# Reading a Binder Interface: A Flavin Reductase Family Protein

## The chemical problem

How does a small helical protein hold a surface that is greasy in one place, positively charged in another, and lined with exposed backbone in a third? The target is a bacterial flavin reductase family protein. Its site offers hydrophobic Leu33, Leu80 and Tyr158, basic Arg55, Lys81, Lys85, Arg152 and Lys153, and strand backbone around Leu33 and Lys52.

Target sequence: MSNINEFDPALGKIPSGIFILTIGTGDRATGMLASWVMQAGFEPPMVTVAVKQGRYVCDWLTEGQPFVLNLVGDGQTEFLKHFGKGFEPGVAAFEGVETKNCRTGVPMLSAALGYLECEPAGHVDSSDHRVFVARVVRGALTSDAEPMVHVRKSGAHY

Starting binder sequence: GLALFAEAIDEALEEEPDALAAVRGVLELMRAHDLIDEEEIAEAEAEFERLVEERGITDEEELKAAADNFLIMFAMDYQDEEGNFN

Folding the sequences together gives this model.
Amino acid sequence: MSNINEFDPALGKIPSGIFILTIGTGDRATGMLASWVMQAGFEPPMVTVAVKQGRYVCDWLTEGQPFVLNLVGDGQTEFLKHFGKGFEPGVAAFEGVETKNCRTGVPMLSAALGYLECEPAGHVDSSDHRVFVARVVRGALTSDAEPMVHVRKSGAHY
Amino acid sequence: GLALFAEAIDEALEEEPDALAAVRGVLELMRAHDLIDEEEIAEAEAEFERLVEERGITDEEELKAAADNFLIMFAMDYQDEEGNFN
């Protein structure tokens, strides 16, 4: 992997957490790795999530579907391995993964470090991604573990 | 993408005699796919060895967990296709 821009190493130094974004209900429910997540407000509590345009999850978020950000804890590599596969619409994404449903019916990952239940509240296009602003309506830490943190060698890729 | 390397990491951790062998095996797979070169392999192996030494990890089960985490985080930097992040 090579840099496209001379500043790509600097972009890569922006650290990120690792999350599993879960969305949809019933047999439509799915999950996606998300690393471009940032807290964005206090009153009400807000986050941003950037999602590549063209992904069906981007369309679902644009439609205003509720979703969950499941925090990945340090060492929970099985979440990356499982959700790193990618899932087409309608494919069972939670086989072998313990889940509960939140009030909206969106799955929550039982083994995650914690969770944030989110409602989309607008978006801005950011070149090839869409940045959603979302209100956090419920959440908790479910472990006292440390979060998984990623620092890239280059900002030319995730 | 990451799915390819996730399977390779799991196989290496099950099949190789120890954690360092698993790290080497996956890095060699990445080299065979032209993702990294010999110098990058040497640097990655040295980094893993430093991490293990600095943390005082000697138990083989803990070494394999450290190798697992190291390899998946290393492989994330080589996801070219708009894979399954974001």

The starting binder meets this site with helix 1, helix 4 and a C-terminal loop. Its Asp10 and Asp68 face target Lys81, while Phe85 and Asn86 lie along the strands near Leu33 and Tyr158.

All structures and binding effects described here are inferred by computation, not observed in an experiment. Each variant is built on the best design so far and replaces it only if it is predicted to bind better.

## Helix 4 and its neighbors

The first variant is A3W+I72V+M73Q+D77E. The combination is predicted to make binding stronger, so all of it is carried forward. On helix 4, Gln73 stays against target Met148 and adds side-chain hydrogen bonds to His150 and the backbone of Val149. Glu77 trades His150 and His157 for Met1, Arg152 and Lys153. Val72 keeps Thr77 and Leu80 and also meets Lys81, while Trp3 only grazes the surface. The polar reach of Gln73 and Glu77 may help, but the substitutions are not separated.

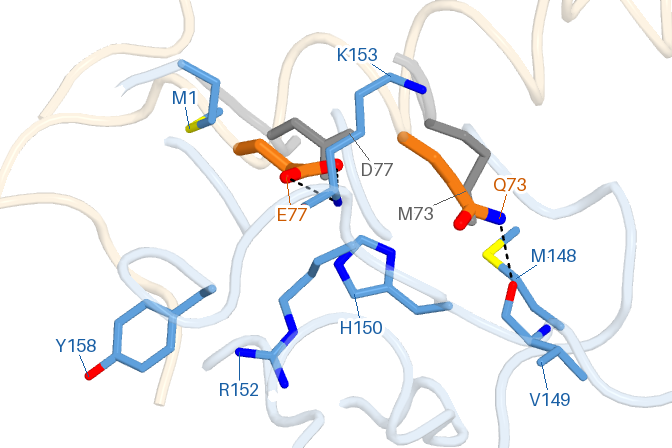
Close-up of D77E and M73Q, with the old side chains gray, the new ones orange, and target residues including Met148, Val149, His150 and Lys153 blue. Each close-up shows one of several predicted models, with close polar atoms joined by dashes; the discussion ignores those that don't recur across predictions.

Next comes A6E+D68Q+Y78M+Q79N. Together these seem to diminish affinity, by a large predicted margin. Asp68 had a salt bridge with target Lys81 and a hydrogen bond to Thr77; Gln68 only brushes both. Glu6 still lies against Lys81 and Met78 against Met1, but Gln73 loses Met148 and the Val149 backbone. A likely contributor is the missing negative charge at 68.

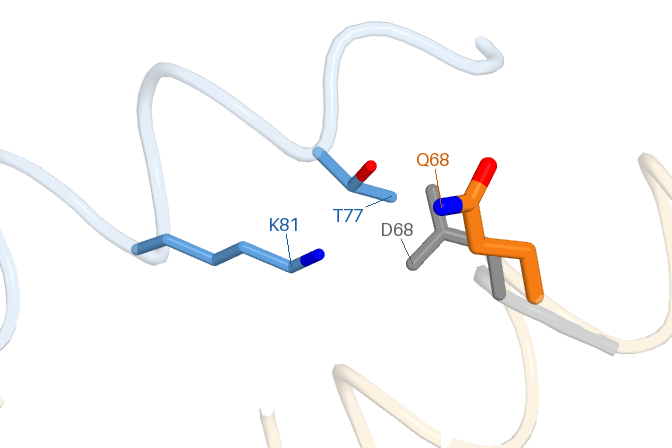
Close-up of D68Q, with target residues Thr77 and Lys81.

The next variant is V72D+Q73E+Y78W+N86S. Relative to the best design so far, it is predicted to be a far poorer binder of the target. The model no longer places the binder reliably, so its new contacts cannot be read. Before the change, Val72 covered Thr77, Leu80 and Lys81, and Asn86 bonded with the strands through both backbone and side chain. Asp72 may be costly because it sets a charge beside greasy Leu80, though any of the four could matter.

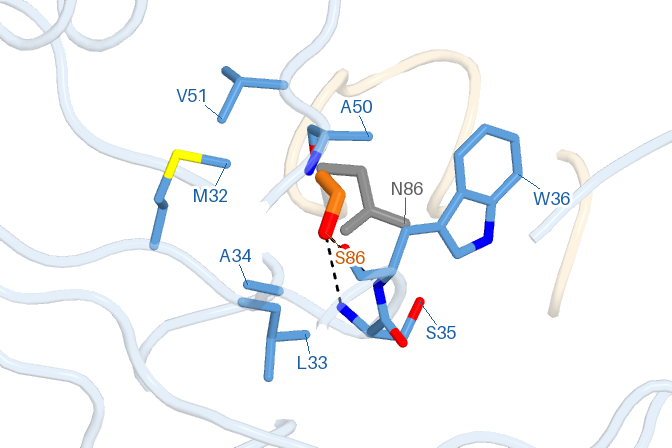
Close-up of N86S, with target residues including Leu33, Ser35, Trp36 and Ala50.

Now consider Q73T+Q79L. The pair is predicted to make binding weaker. Thr73 keeps none of Gln73's contacts with target Met148, Val149 and His150, probably because its side chain is shorter. Position 79 had only a slight touch on Gly84, and Leu79 has no lasting contact. Nearby, Phe74 leaves Lys153 and Glu77 leaves Met1.

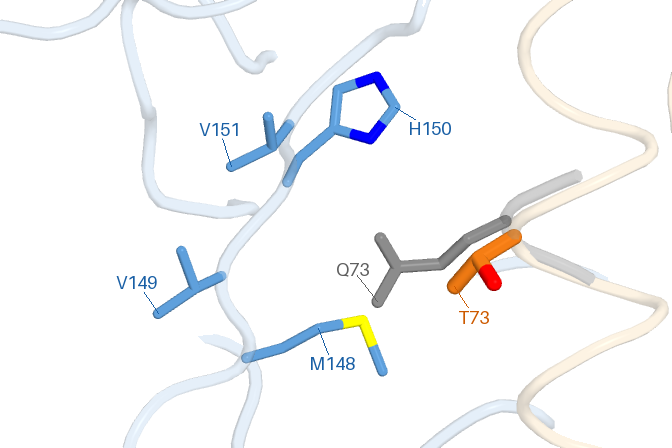
Close-up of Q73T, with target residues Met148, Val149, His150 and Val151.

I9L+V72I+Y78G+E81K follows. This combination seems to diminish affinity, and the predicted loss is large. Leu9 now rests on target Lys81, Ile72 keeps the contacts of Val72, and the binder's new Lys81 keeps its backbone hydrogen bond to target Lys52. The clearest local loss is at 78, where Tyr covered target Met1 and Gly scarcely reaches it. Losing that ring is a plausible cause, but not an isolated one.

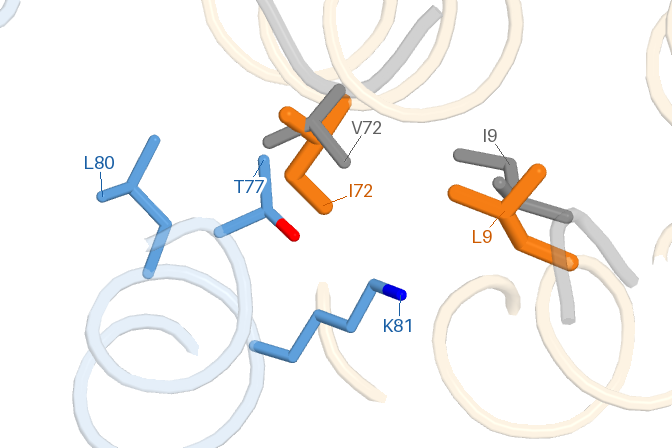
Close-up of V72I and I9L, with target residues Thr77, Leu80 and Lys81.

Position 78 changes again in L2D+Y78H. Relative to the best design so far, this is predicted to be an equivalent binder of the target, and it is not carried forward. His78 still covers Met1, perhaps because it also offers an aromatic ring. Asp2 loses a slight touch on Lys85. Elsewhere, Leu4 gains Leu80, while Asn84 gives up its side-chain hydrogen bond to the Phe83 backbone.

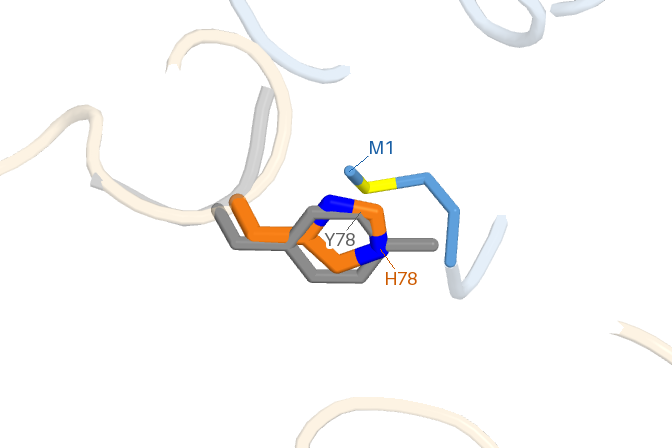
Close-up of Y78H, with target residue Met1.

## The C-terminal loop and the helices beside it

In the loop, the next variant is E81K+F85P. Predicted binding is no different, and the best design so far stands. Pro85 gives up Ala34 and Ser35 but keeps target Leu33 and Tyr158, a nonpolar match that may explain the even result. Its backbone hydrogen bond moves from Arg55 to Tyr158. The binder's Lys81 loses the backbone hydrogen bond that Glu81 made to target Lys52.

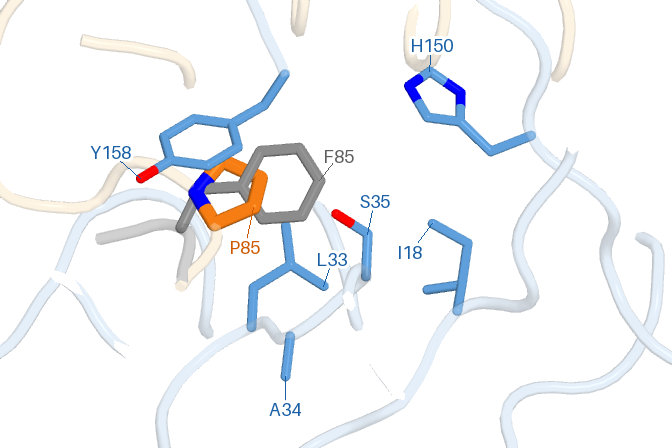
Close-up of F85P, with target residues including Leu33, Ala34, Ser35 and Tyr158.

Helix 1 is altered in A6G+I9A+D10N+F74M. Together these seem to diminish affinity, according to the prediction. Asn10 still hydrogen-bonds to target Lys81 but, being neutral, cannot form Asp10's salt bridge, which may account for part of the loss. Gly6 and Ala9 offer Lys81 less than Ala6 and Ile9 did, and Met74 does not hold on to Lys153 as Phe74 did.

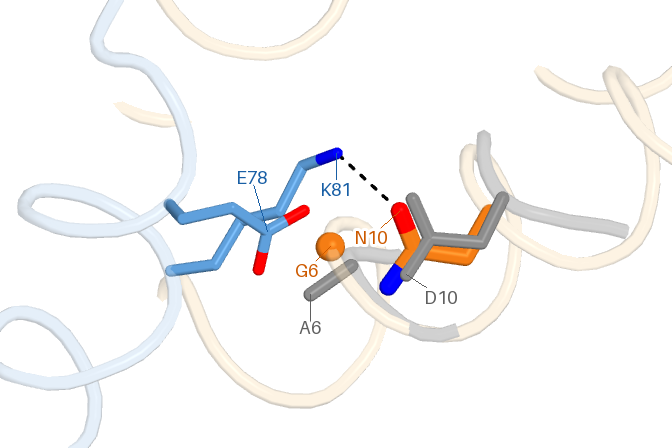
Close-up of D10N and A6G, with target residues Glu78 and Lys81.

The next variant is E47L+F85I. Relative to the best design so far, it is predicted to be a better binder of the target, and both substitutions are carried forward. Ile85 retains Leu33, Tyr158 and the backbone hydrogen bond to Arg55, though it leaves Ala34 and Ser35. Leu47 cannot keep Glu47's salt bridge with target Lys153, but Glu40 and Glu43 now pair with that lysine. A compact greasy side chain at 85 may suit Leu33, yet the two changes are not tested apart.

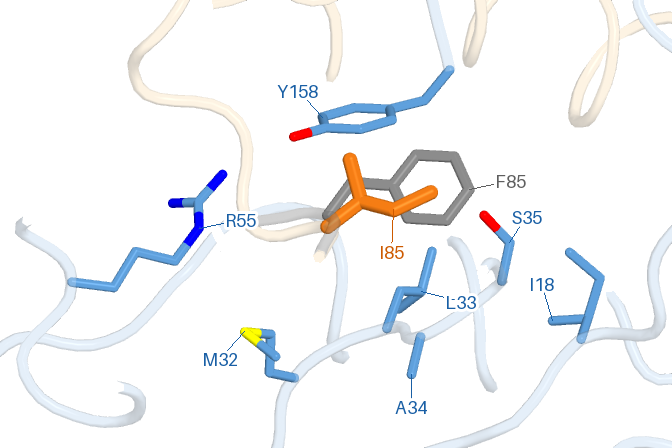
Close-up of F85I, with target residues including Leu33, Ala34, Ser35, Arg55 and Tyr158.

Consider E40G+D68T+I85A+N86E. The set is predicted to make binding far weaker, and the binder's placement becomes unreliable. Glu40 had paired with target Lys153 and hydrogen-bonded to the Met1 backbone; Asp68 had paired with Lys81. Removing both acids from a basic surface is one likely problem, though the loop changes are just as much under suspicion.

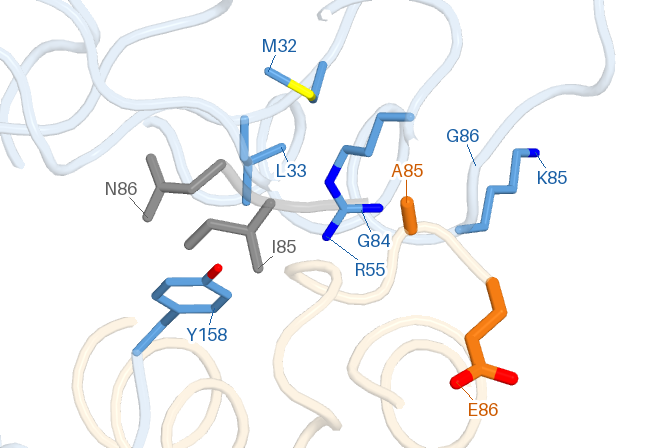
Close-up of N86E and I85A, laid onto the earlier design's pose, with target residues including Leu33, Arg55, Gly84 and Tyr158.

Next is E77R+N86Q. The pair seems to diminish affinity in the prediction. Arg77 leaves Met1, Arg152 and Lys153 for His157, as might be expected when a positive charge replaces a negative one near basic residues. Gln86 keeps much of Asn86's network along the strands, but not the backbone hydrogen bond to Arg55. Glu40 also loses Lys153 and the Met1 backbone.

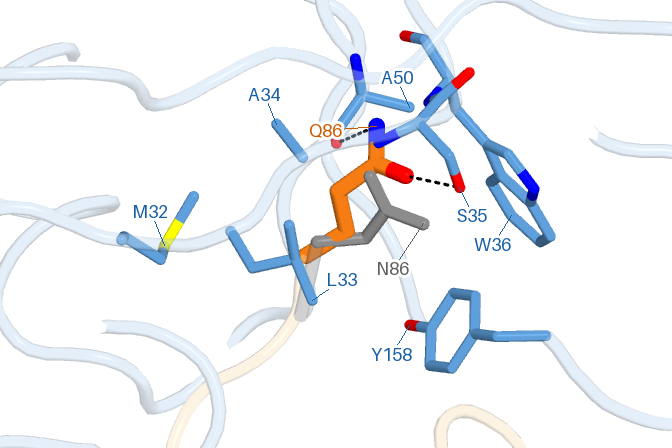
Close-up of N86Q, with target residues including Leu33, Ser35, Trp36, Ala50 and Tyr158.

Both loop asparagines change in N84M+N86W. Relative to the best design so far, this is predicted to be a far poorer binder of the target. Met84 loses Asn84's side-chain hydrogen bonds to the Gly31 and Phe83 backbones, as well as the backbone pairing with Leu33 and Gly84. Trp86 covers Leu33, Ala34 and Tyr158 but loses the hydrogen bonds to Ser35 and Trp36. Larger greasy surface probably does not repay the lost polar bonds.

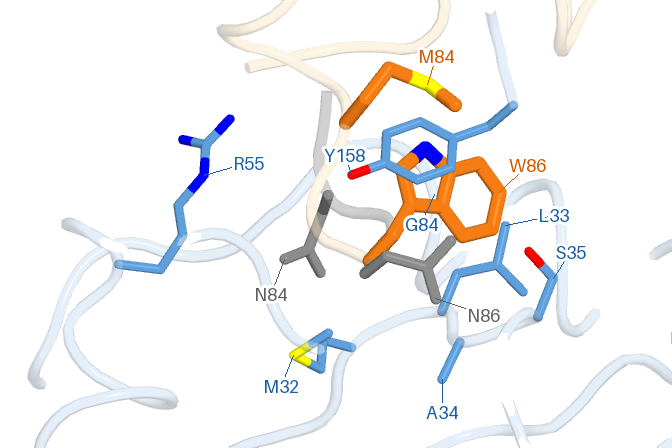
Close-up of N86W and N84M, with target residues including Leu33, Ala34, Arg55, Gly84 and Tyr158.

W3E+D68E+I85N+N86Q comes next. The combination is predicted to make binding far weaker. Glu68 keeps its salt bridge with target Lys81 but now sits near Glu78, a like charge. Asn85 hydrogen-bonds to Ser35 but gives up Leu33, and Glu3 keeps only Lys85 of Trp3's contacts. Gln86 retains just Tyr158, far less than the same residue kept in E77R+N86Q, so its neighbors matter. Polar Asn85 is probably a poor match for greasy Leu33.

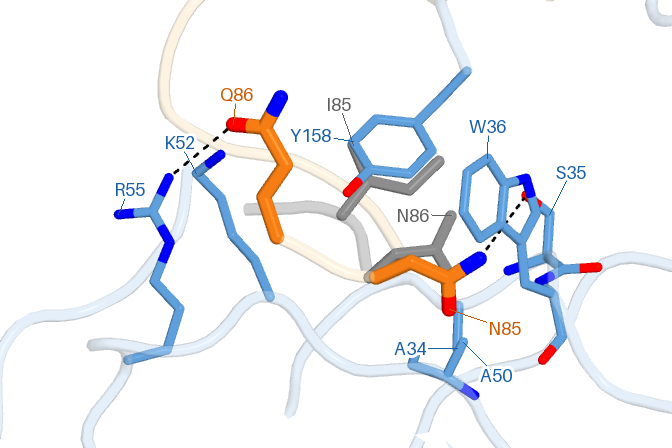
Close-up of N86Q and I85N, with target residues including Ser35, Trp36, Lys52, Arg55 and Tyr158.

## Helix 1, helix 4 and the loop

The next variant is D10L+M76D. The pair seems to diminish affinity, with a large predicted loss and no reliable placement. Asp10 had a salt bridge with target Lys81, which leucine cannot make. Met76 had rested on Ile18 and His150. Losing the charge at 10 is a reasonable suspect, but the effect of Asp76 cannot be separated from it.

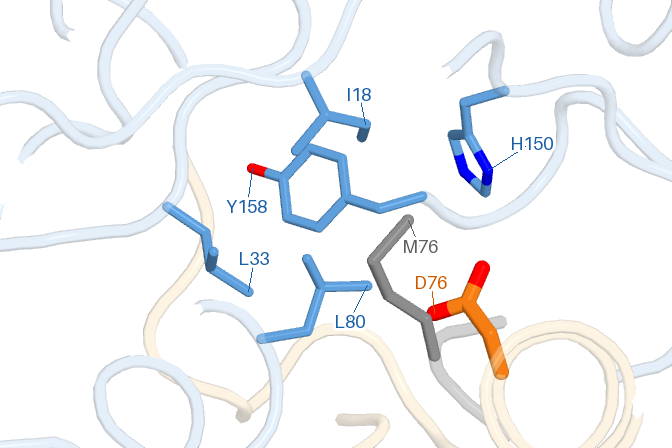
Close-up of M76D, with target residues including Ile18, Leu33, Leu80 and His150.

Now take D10R+E40I+Q73R+Q79H. Relative to the best design so far, it is predicted to be a far poorer binder of the target. Arg73 gains a salt bridge with target Asp74 and keeps Met148 and the Val149 backbone, and His79 hydrogen-bonds to the Tyr158 backbone. Against these gains, Arg10 and Ile40 find no stable contact, and Glu43 loses Lys153. Arg10 probably suffers from sharing a positive charge with Lys81.

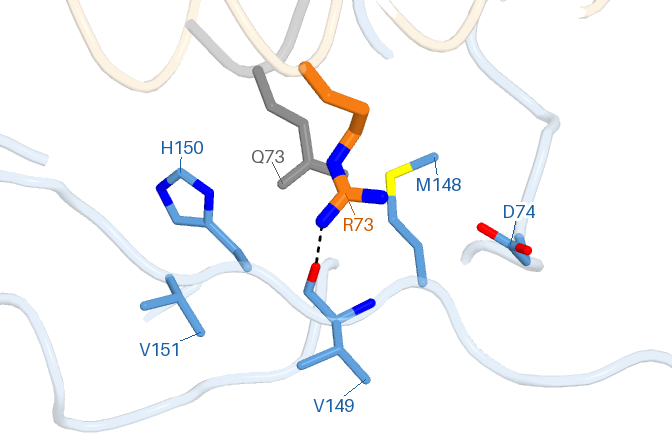
Close-up of Q73R, with target residues Asp74, Met148, Val149, His150 and Val151.

E77T+N86Y returns to the loop. The pair is predicted to make binding far weaker. Tyr86 covers Leu33, Ala34, Ser35 and Tyr158 and hydrogen-bonds to Ser35, but the backbone pairing with Leu33 and Lys52 disappears. Thr77 touches Met1 and His157 but not Arg152 or Lys153, and Glu40 loses Lys153 too. Weaker acidic pairing with the basic patch may contribute.

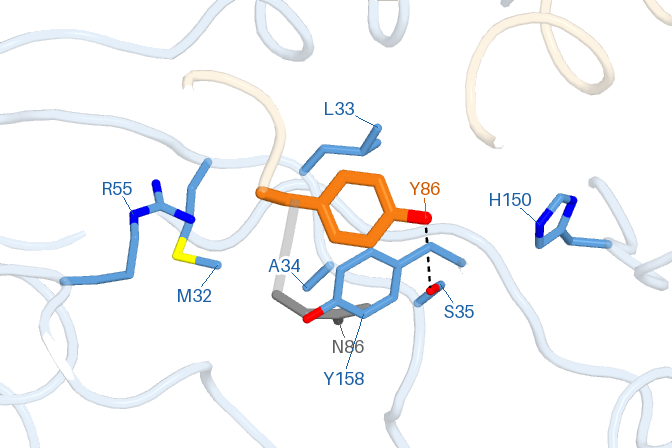
Close-up of N86Y, with the old binder laid onto the new pose and target residues including Leu33, Ser35, Arg55 and Tyr158.

Consider E43L+I85W. Together these seem to diminish affinity, again by a large predicted margin. Trp85 actually touches more of the target, adding Ile18, Ser35 and His150 to Leu33 and Tyr158, so its own contacts do not explain the result. Leu43 ends one salt bridge with Lys153, and Glu40 loses another, although Glu77 gains one. The disturbed acidic cluster is a possible cause.

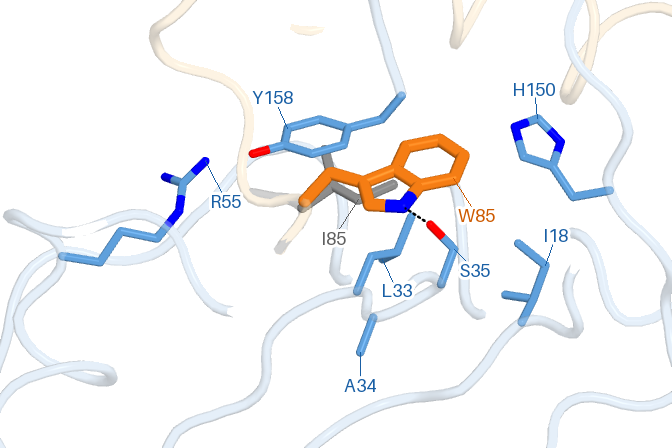
Close-up of I85W, with target residues including Ile18, Leu33, Ser35, His150 and Tyr158.

## The complete complex

The best design overall is the one completed by E47L+F85I, which also carries A3W+I72V+M73Q+D77E. It is predicted to bind far more strongly than the starting design.

Final binder sequence: GLWLFAEAIDEALEEEPDALAAVRGVLELMRAHDLIDEEEIAEAEALFERLVEERGITDEEELKAAADNFLVQFAMEYQDEEGNIN

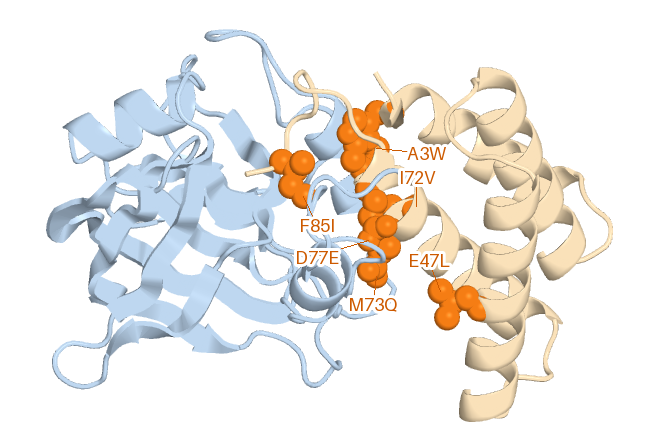
The whole final complex, with the target pale blue, the binder pale orange, and the side chains that differ from the start shown as orange spheres.

## What this target wants from a binder

The predictions favor acids facing the target's lysines: Asp at 10 and 68 for Lys81, and Glu at 40 and 43 for Lys153. Glu at 77 also suits the region around Arg152 and Lys153. Every variant that changes one of these acids from the best design so far is predicted to be worse, though always alongside other substitutions. Even D68E, which keeps the charge, appears in a losing set.

On helix 4, a compact aliphatic residue at 72 suits Leu80, and Gln at 73 suits Met148, Val149 and His150. Met at 76 is worth keeping for Ile18 and His150. An aromatic ring at 78 covers Met1; His appears to serve as well as Tyr, while Trp was tried only in a failing combination.

In the loop, keep Asn at 84 and 86, whose hydrogen bonds run along the target's backbone. Position 85 favors a modest nonpolar side chain against Leu33 and Tyr158: Ile is in the best design, and Pro held even with Phe. Avoid basic residues facing the lysines, and be wary of bulky aromatics at 85 or 86, where added contact did not bring better predicted binding. Because the substitutions were always tested in groups, these are preferences to test one at a time, not settled rules.